# Shaping a minibinder against a bacterial 4Fe-4S ferredoxin-type protein

The target, a bacterial 4Fe-4S ferredoxin-type domain-containing protein, possibly only one domain of it: MSLFRSPLRPPGAAAEKDFTRLCVRCGQCVEVCPHQCLELMGGFGRERRTPRVTPRRAPCRLCMKCPPACPSGALDPSITDMHRAGMGRAYILRDRCHNYTDGTICMTCYDRCPLRGKAVVLSGGITPAVTTACVGCGVCEYVCPVKAVEVLPASAPGVPPTAAPTLKVPGGGA

The starting design, a 71-residue minibinder: WSAEVERIVRALIRSVRYYRRHGDRDIDFLADERMIARVIRYMLGGRVSDRQVRALAPRIARRVREARAAQ

The site centred on a target loop that included Ile105, Cys106 and Met107, with the helical residues His98, Thr108, Tyr110 and Asp111 nearby. Pro145 lay in another loop, and Leu122 and Ile126 in strands. The binder met this surface with its first two helices and the loop joining them.

Every structure and outcome here was computed, with a predicted interface score deciding each comparison in place of an experiment. Each step made one or two substitutions in the template, meaning the best design up to that point, and was judged against it.

## The connecting loop and the helices on either side

Step 1 combined R25Q and L30F in the binder's loop, where Arg25 had only grazed the target's Val143 and Leu30 had only grazed Ile105. The variant was inferior by the score, and it could not be placed on the target with confidence. Such light contacts do not explain the loss, although either residue may have helped to shape the loop.

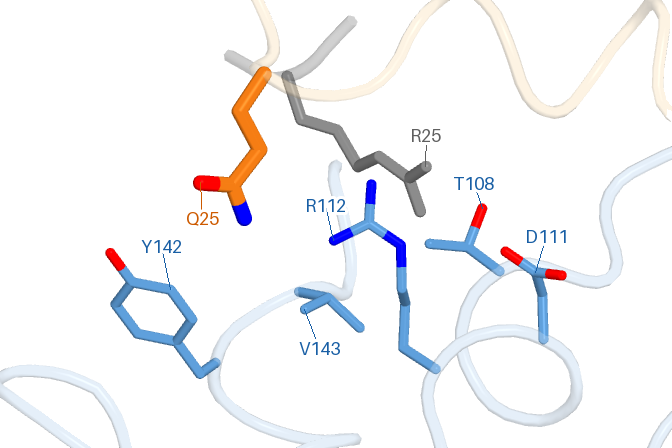
R25Q, laid onto the template's pose near target Thr108, Arg112 and Val143, with the old side chain in gray, the new one in orange and target residues in blue. In every panel, a dashed line is a polar contact in that particular model; the text goes by what most predictions agree on, which may be fewer bonds.

Step 2 paired R25Q, again at the edge of Val143, with M35D in helix 2, where the binder's Met35 had rested on the target's Met107 and Tyr110. The score rated this pair inferior. No reliable binding mode emerged. A short, charged aspartate is probably a poor partner for a thioether and an aromatic ring, but its effect could not be separated from that of Gln25.

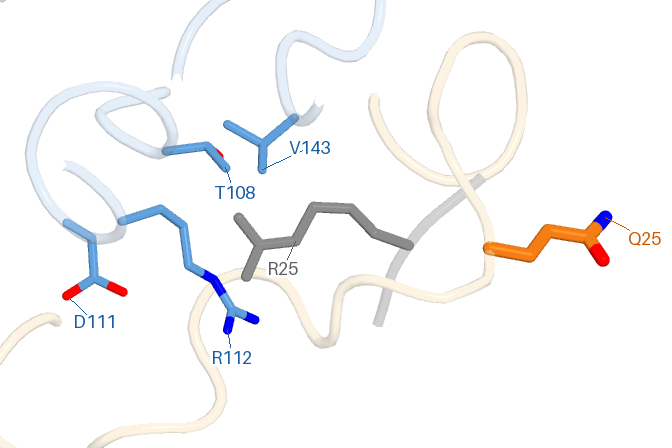
R25Q beside target Thr108, Asp111, Arg112 and Val143.

Step 3 made the single substitution V39R, at a helix 2 position that had packed against the target's Ile105. The result was inferior by the score, and the complex became uncertain. The binder's Leu12, Ser15 and Val39 had all gathered around that isoleucine, so a long, charged arginine probably crowded a snug, largely nonpolar space.

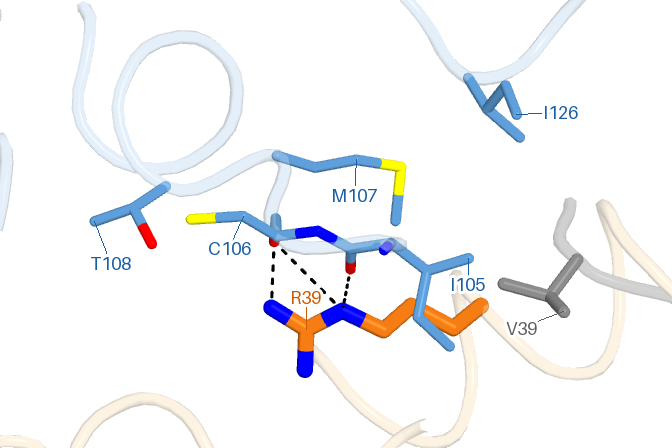
V39R with target Ile105, Met107, Ile126 and their neighbours.

Step 4 introduced F29D and M35S. The binder's Phe29 had lain across the target's Met107, Thr108 and Asp111, while Met35 had covered Met107 and Tyr110. By the score the variant was inferior, and its position on the target was unresolved. Both of the main side chains covering Met107 had become small and polar, and Asp29 may also have been repelled by Asp111.

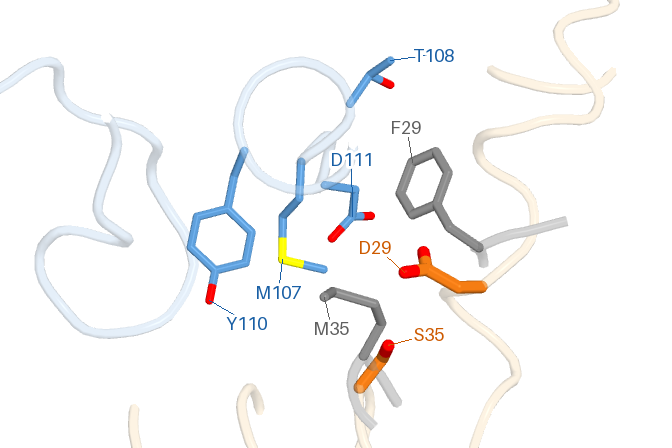
F29D and M35S with target Met107, Thr108, Tyr110 and Asp111.

Step 5 brought together S15D and R25E. Ser15, in helix 1, had packed on the target's Ile105 and hydrogen-bonded to its backbone, whereas Arg25 had just brushed Val143. This design scored as inferior to the template and had no trustworthy pose. A serine hydroxyl can donate a hydrogen bond and an ionized aspartate cannot, which offers one explanation. The charge reversal at position 25 offers another.

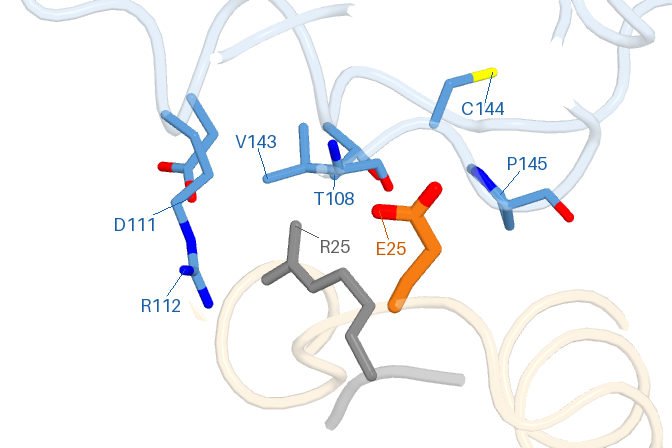
R25E, laid onto the template's pose near target Asp111, Arg112 and Val143.

Step 6 placed tryptophan at two binder positions, through A11W and F29W. Ala11 had scarcely reached the target's Ile105, and Phe29 had sat on Met107, Thr108 and Asp111. The outcome was inferior by the score. The prediction settled on no dependable arrangement, perhaps because at least one of the bulky indole rings did not fit.

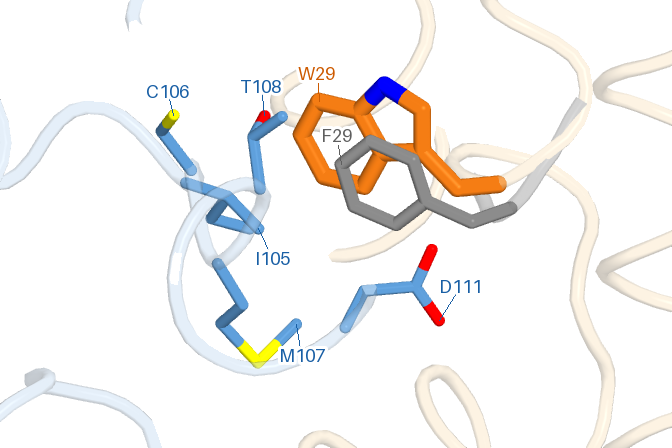
F29W, laid onto the template's pose near target Met107, Thr108 and Asp111.

Step 7 tried R25T with M35L, changing the binder's faint contact with Val143 and its packing against Met107 and Tyr110. The score again judged the variant inferior, and its docking was uncertain. Leucine is nonpolar like methionine, but branched and less flexible, so shape may have mattered here. However, every substitution of Met35 had come with a second change, which left the cause open.

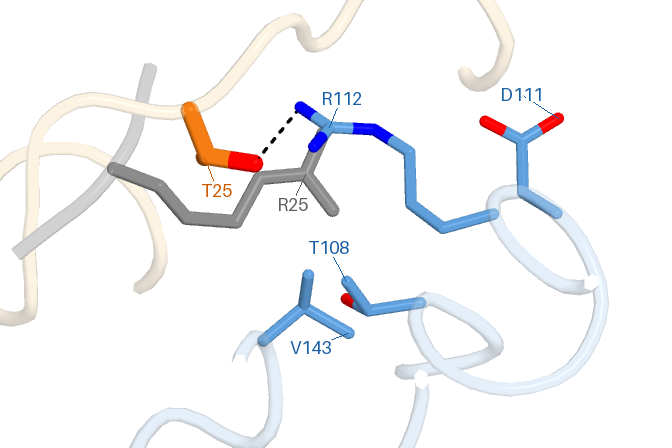
R25T near target Thr108, Asp111, Arg112 and Val143.

## Helix 1 and the loop, from His98 to Asp111

Step 8 combined Y19F and F29Y, removing one ring hydroxyl and adding another. The binder's Tyr19 had packed on the target's Cys106 and Pro145, and Phe29 on Met107, Thr108 and Asp111. The pair was superior by the score and became the template.

Phe19 kept both packing partners. Tyr29 also kept its packing, and added hydrogen bonds to the backbone of Met107 and Thr108 and to the Thr108 side chain. Elsewhere, the binder's His22 settled on Val146, Arg25 packed on Val143, and Asp32 no longer sat close to the like-charged Asp111. The new hydrogen bonds were a plausible source of the gain, though neither substitution was tested alone.

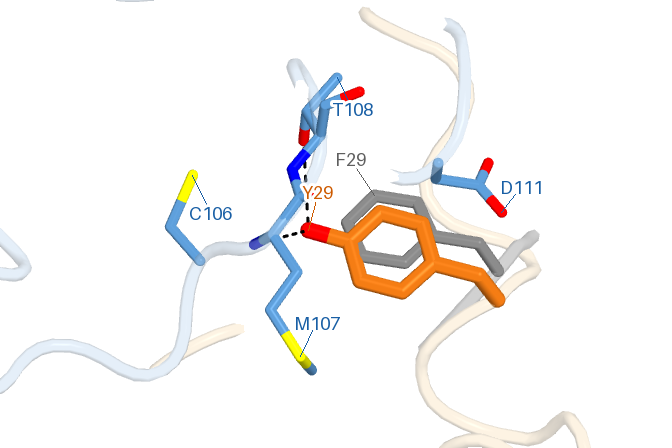
F29Y against target Cys106, Met107, Thr108 and Asp111.

Step 9 made Y18H and D26A. The binder's Tyr18 had hydrogen-bonded to the target's His98 and packed on His98 and Thr104, while Asp26 had only skimmed Arg112. This variant was far inferior by the score, with no convincing placement. Histidine may have been too short to span those contacts, and alanine removed a negative charge near Arg112.

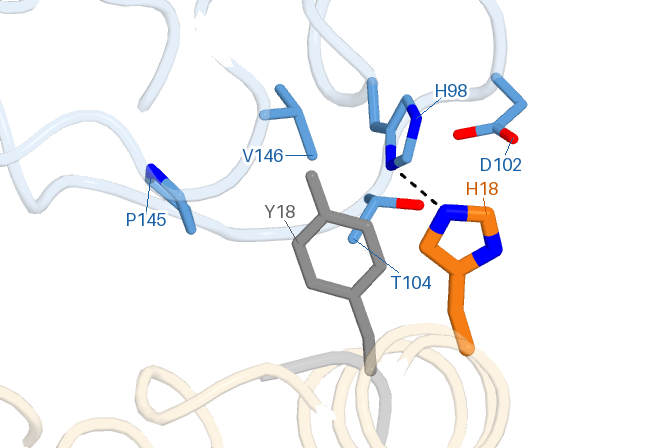
Y18H with target His98, Asp102, Thr104, Pro145 and Val146.

Step 10 coupled Y18G with R25D. Tyr18 had engaged His98 and Thr104, and in this template the binder's Arg25 had packed on Val143 and hydrogen-bonded to the backbone of the target's Tyr142. The score put the result far below the template, and the model could not locate the binder reliably. Glycine offers no side chain and tends to destabilize helices, while aspartate lacks arginine's reach and hydrogen-bond donors. Either change could have been costly.

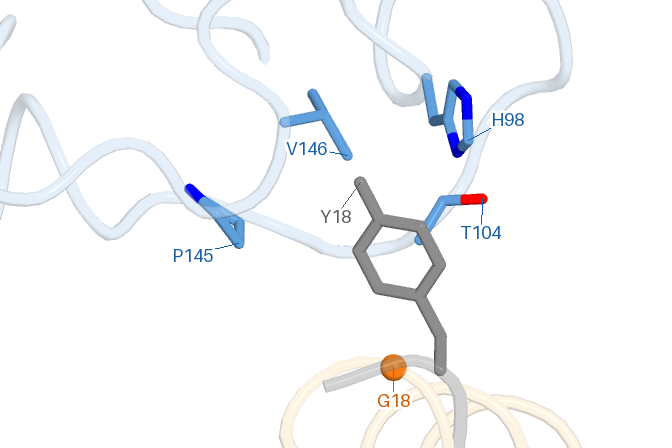
Y18G, laid onto the template's pose near target His98, Thr104, Pro145 and Val146.

Step 11 changed only F19L, where the binder's ring had packed on the target's Cys106 and Pro145. Leucine proved superior by the score, and this variant took over as the template. Leu19 kept Pro145 but gave up Cys106, which the neighbouring Tyr18 now reached. The position evidently did not need a ring, and the smaller nonpolar side chain may have let helix 1 seat more comfortably.

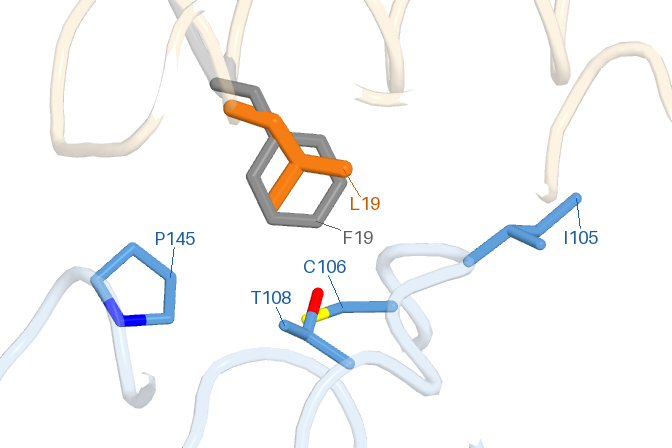
F19L beside target Ile105, Cys106, Thr108 and Pro145.

Step 12 tested Y18R by itself. Tyr18 had by then been hydrogen-bonding to the target's His98 and packing on His98, Thr104, Cys106, Pro145 and Val146. The two designs were about level by the score, so the template kept its tyrosine. Arg18 packed on His98, hydrogen-bonded to Thr104 and formed a salt bridge with Asp102. These polar contacts apparently made up for the lost packing without exceeding it.

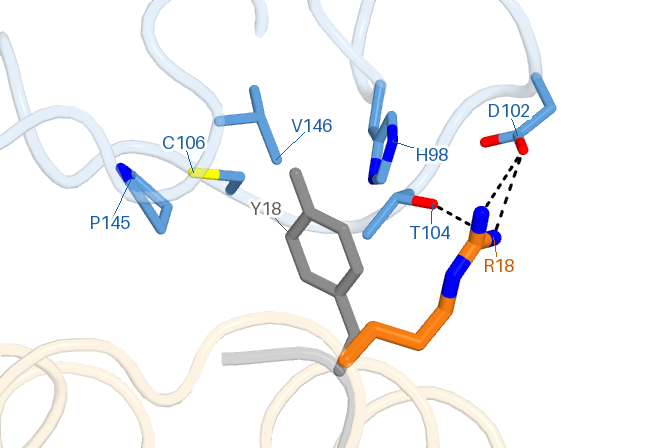
Y18R among target His98, Asp102, Thr104, Cys106, Pro145 and Val146.

## Around Ile105 and Ile126

Step 13 made Y42M in helix 2, where the binder's tyrosine had leaned on the target's Ile126. By the score, methionine was inferior. Met42 still packed on Ile126, so the contacts alone did not explain the difference. A broad, rigid ring may simply have covered this surface better than a flexible chain.

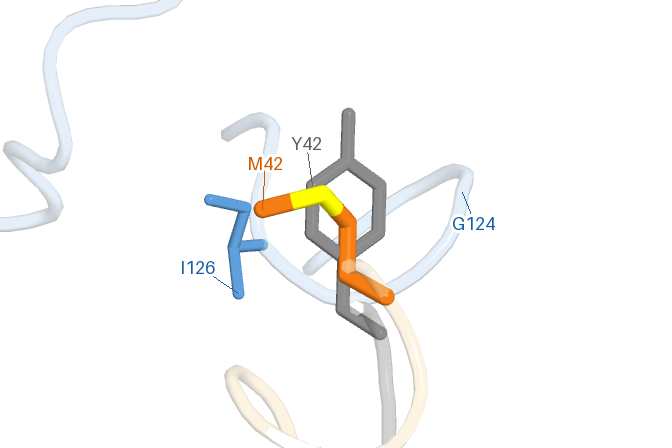
Y42M next to target Gly124 and Ile126.

Step 14 joined L12V to Y29E. The binder's Leu12 had packed on Ile105, and Tyr29 had hydrogen-bonded to Met107 and Thr108 while lying against both and against Asp111. The combination came out far inferior by the score, and no credible pose remained. Glutamate removed the ring and its hydroxyl and put a negative charge near Asp111. The shorter valine may have added to the loss by drawing back from Ile105.

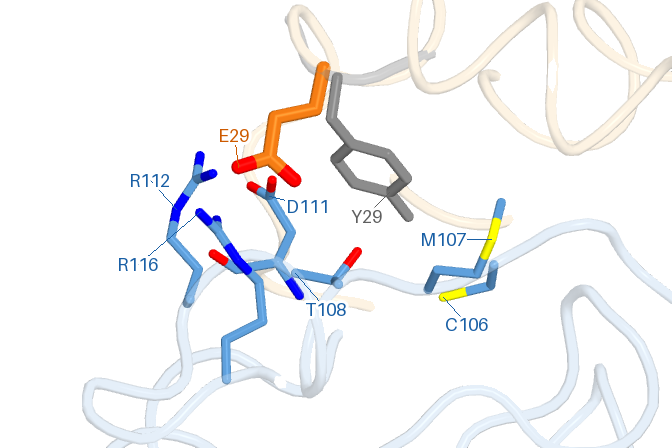
Y29E, laid onto the template's pose near target Met107, Thr108, Asp111 and Arg112.

Step 15 combined L30F and V39A. The binder's Leu30 had made glancing contact with the target's Ile105 and Met107, and Val39 had packed on Ile105. The score found this design far inferior, and its binding mode was undetermined. Alanine may have left a gap where arginine had earlier been too large. Phe30, however, had now appeared in two inferior variants and could also have been responsible.

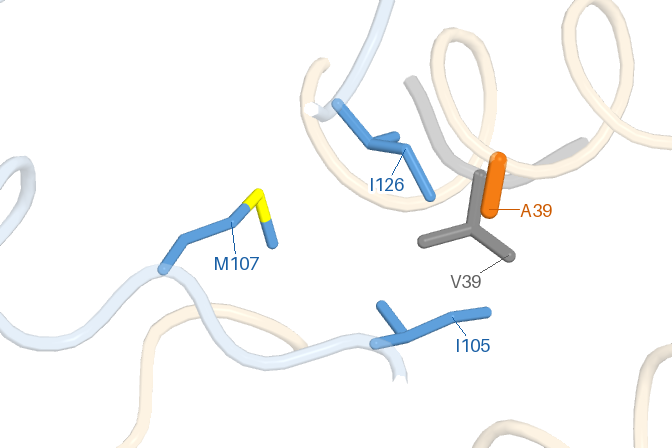
V39A facing target Ile105, Met107 and Ile126.

## The polar rim of the site

Step 16 paired Y18R with D24N. The binder's Tyr18 had hydrogen-bonded to His98 and packed across His98, Thr104, Cys106, Pro145 and Val146, whereas Asp24, in the loop, had made no lasting contact with the target. The variant was far superior by the score and was carried forward as the template.

Arg18 hydrogen-bonded to and packed on both His98 and Thr104, and formed the salt bridge with Asp102. Asn24 hydrogen-bonded to Thr108 and packed on Thr108 and Pro145. The binder's Asp26 gained a backbone hydrogen bond to Thr108, Leu19 reached Thr104, and His22 traded a contact with Pro145 for one with His98.

Because Y18R alone had been neutral on the same template, adding D24N made the difference, although it may have needed Arg18 to do so. A neutral amide can donate hydrogen bonds and is easier to bury than a carboxylate, which probably let the loop close onto Thr108.

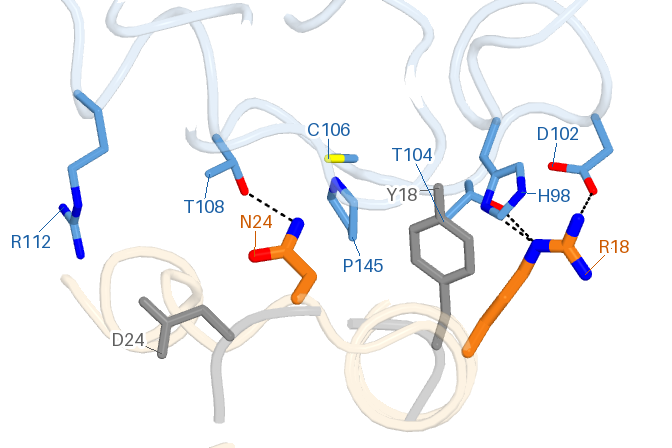
Y18R and D24N with target His98, Asp102, Thr104, Thr108 and Pro145.

Step 17 reversed a charge in helix 2 with R38E, where the binder's arginine had packed on the target's Leu122. The substitution was inferior by the score. Glu38 lost Leu122 and only brushed Ile126. Farther away, Arg18 lost its contacts with His98, and Asn24 stopped packing on Thr108. Arginine's long aliphatic stem had probably supplied the reach to Leu122, and the distant losses suggested that the whole binder had shifted a little.

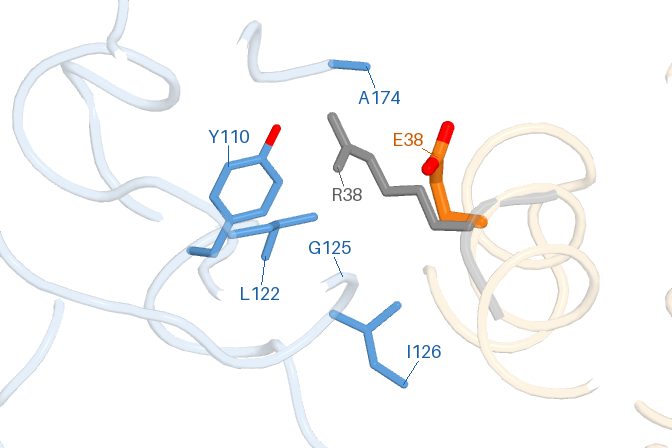
R38E near target Tyr110, Leu122, Gly125 and Ile126.

Step 18 made L12V and D26R. The binder's Leu12 had packed on Ile105, and Asp26 now had a salt bridge and packing contact with the target's Arg112, as well as its backbone hydrogen bond to Thr108. The score ranked the pair as inferior. Val12 hardly reached Ile105, Arg26 placed a positive charge beside Arg112, and Asn24 again lost its packing on Thr108. Weaker packing and charge repulsion probably both contributed. A pose did survive with Val12 here, which hinted that Glu29 had been the larger problem in step 14.

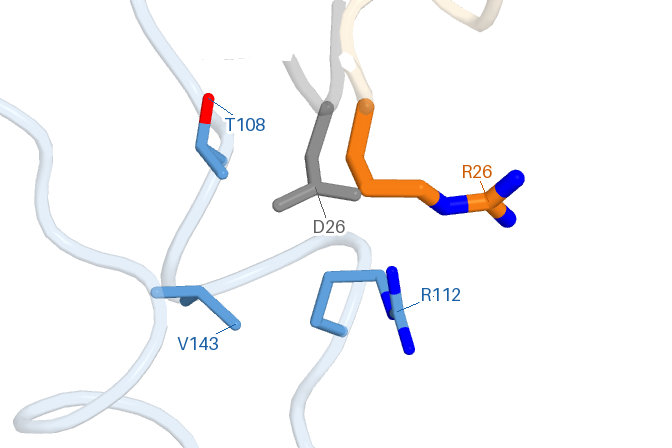
D26R beside target Thr108, Arg112 and Val143.

## The whole interface

The best design was the template from step 16: WSAEVERIVRALIRSVRRLRRHGNRDIDYLADERMIARVIRYMLGGRVSDRQVRALAPRIARRVREARAAQ

It differed from the start by Y18R, Y19L, D24N and F29Y. It was far superior to the starting design by the score, and its interface was predicted with confidence.

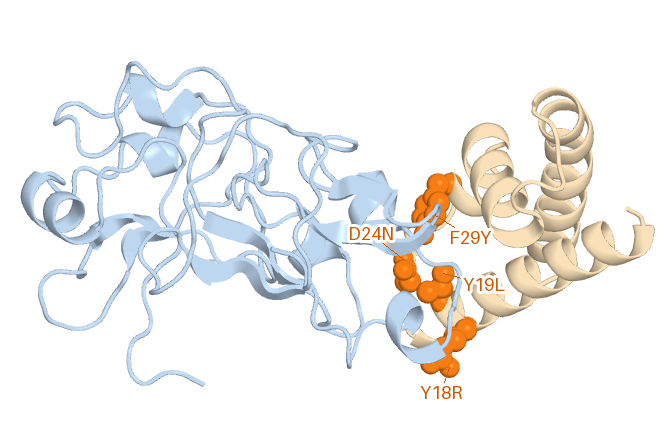
The final complex, with the target in pale blue, the binder in pale orange and the side chains that differ from the start as orange spheres.

At the centre of the site, the predictions favored enclosing the target's Ile105 with medium-sized nonpolar side chains, the binder's Leu12 and Val39, while Ser15 hydrogen-bonded to its backbone. Around Met107 and Thr108, they favored Tyr29 for both packing and hydrogen bonding, with Met35 covering Met107 and Tyr110 and a neutral Asn24 bonding to Thr108.

On helix 1, they favored leucine at position 19 and a long side chain able to hydrogen-bond at position 18. There, arginine matched tyrosine and, alongside Asn24, engaged the target's His98, Asp102 and Thr104. At the edges, they favored an acidic Asp26 opposite Arg112, the long Arg38 on Leu122 and the aromatic Tyr42 on Ile126.

The clearest changes to avoid, each tested alone, were arginine at binder position 39, glutamate at 38 and methionine at 42. Paired substitutions also argued, less firmly, against acids at 15, 29 or 35, a positive charge at 26, shorter side chains at 12, 18 or 39, extra bulk at 11, 29 or 30, and replacing Arg25 or Met35. All of these preferences were predicted, and whether any of the designs really binds remains unknown.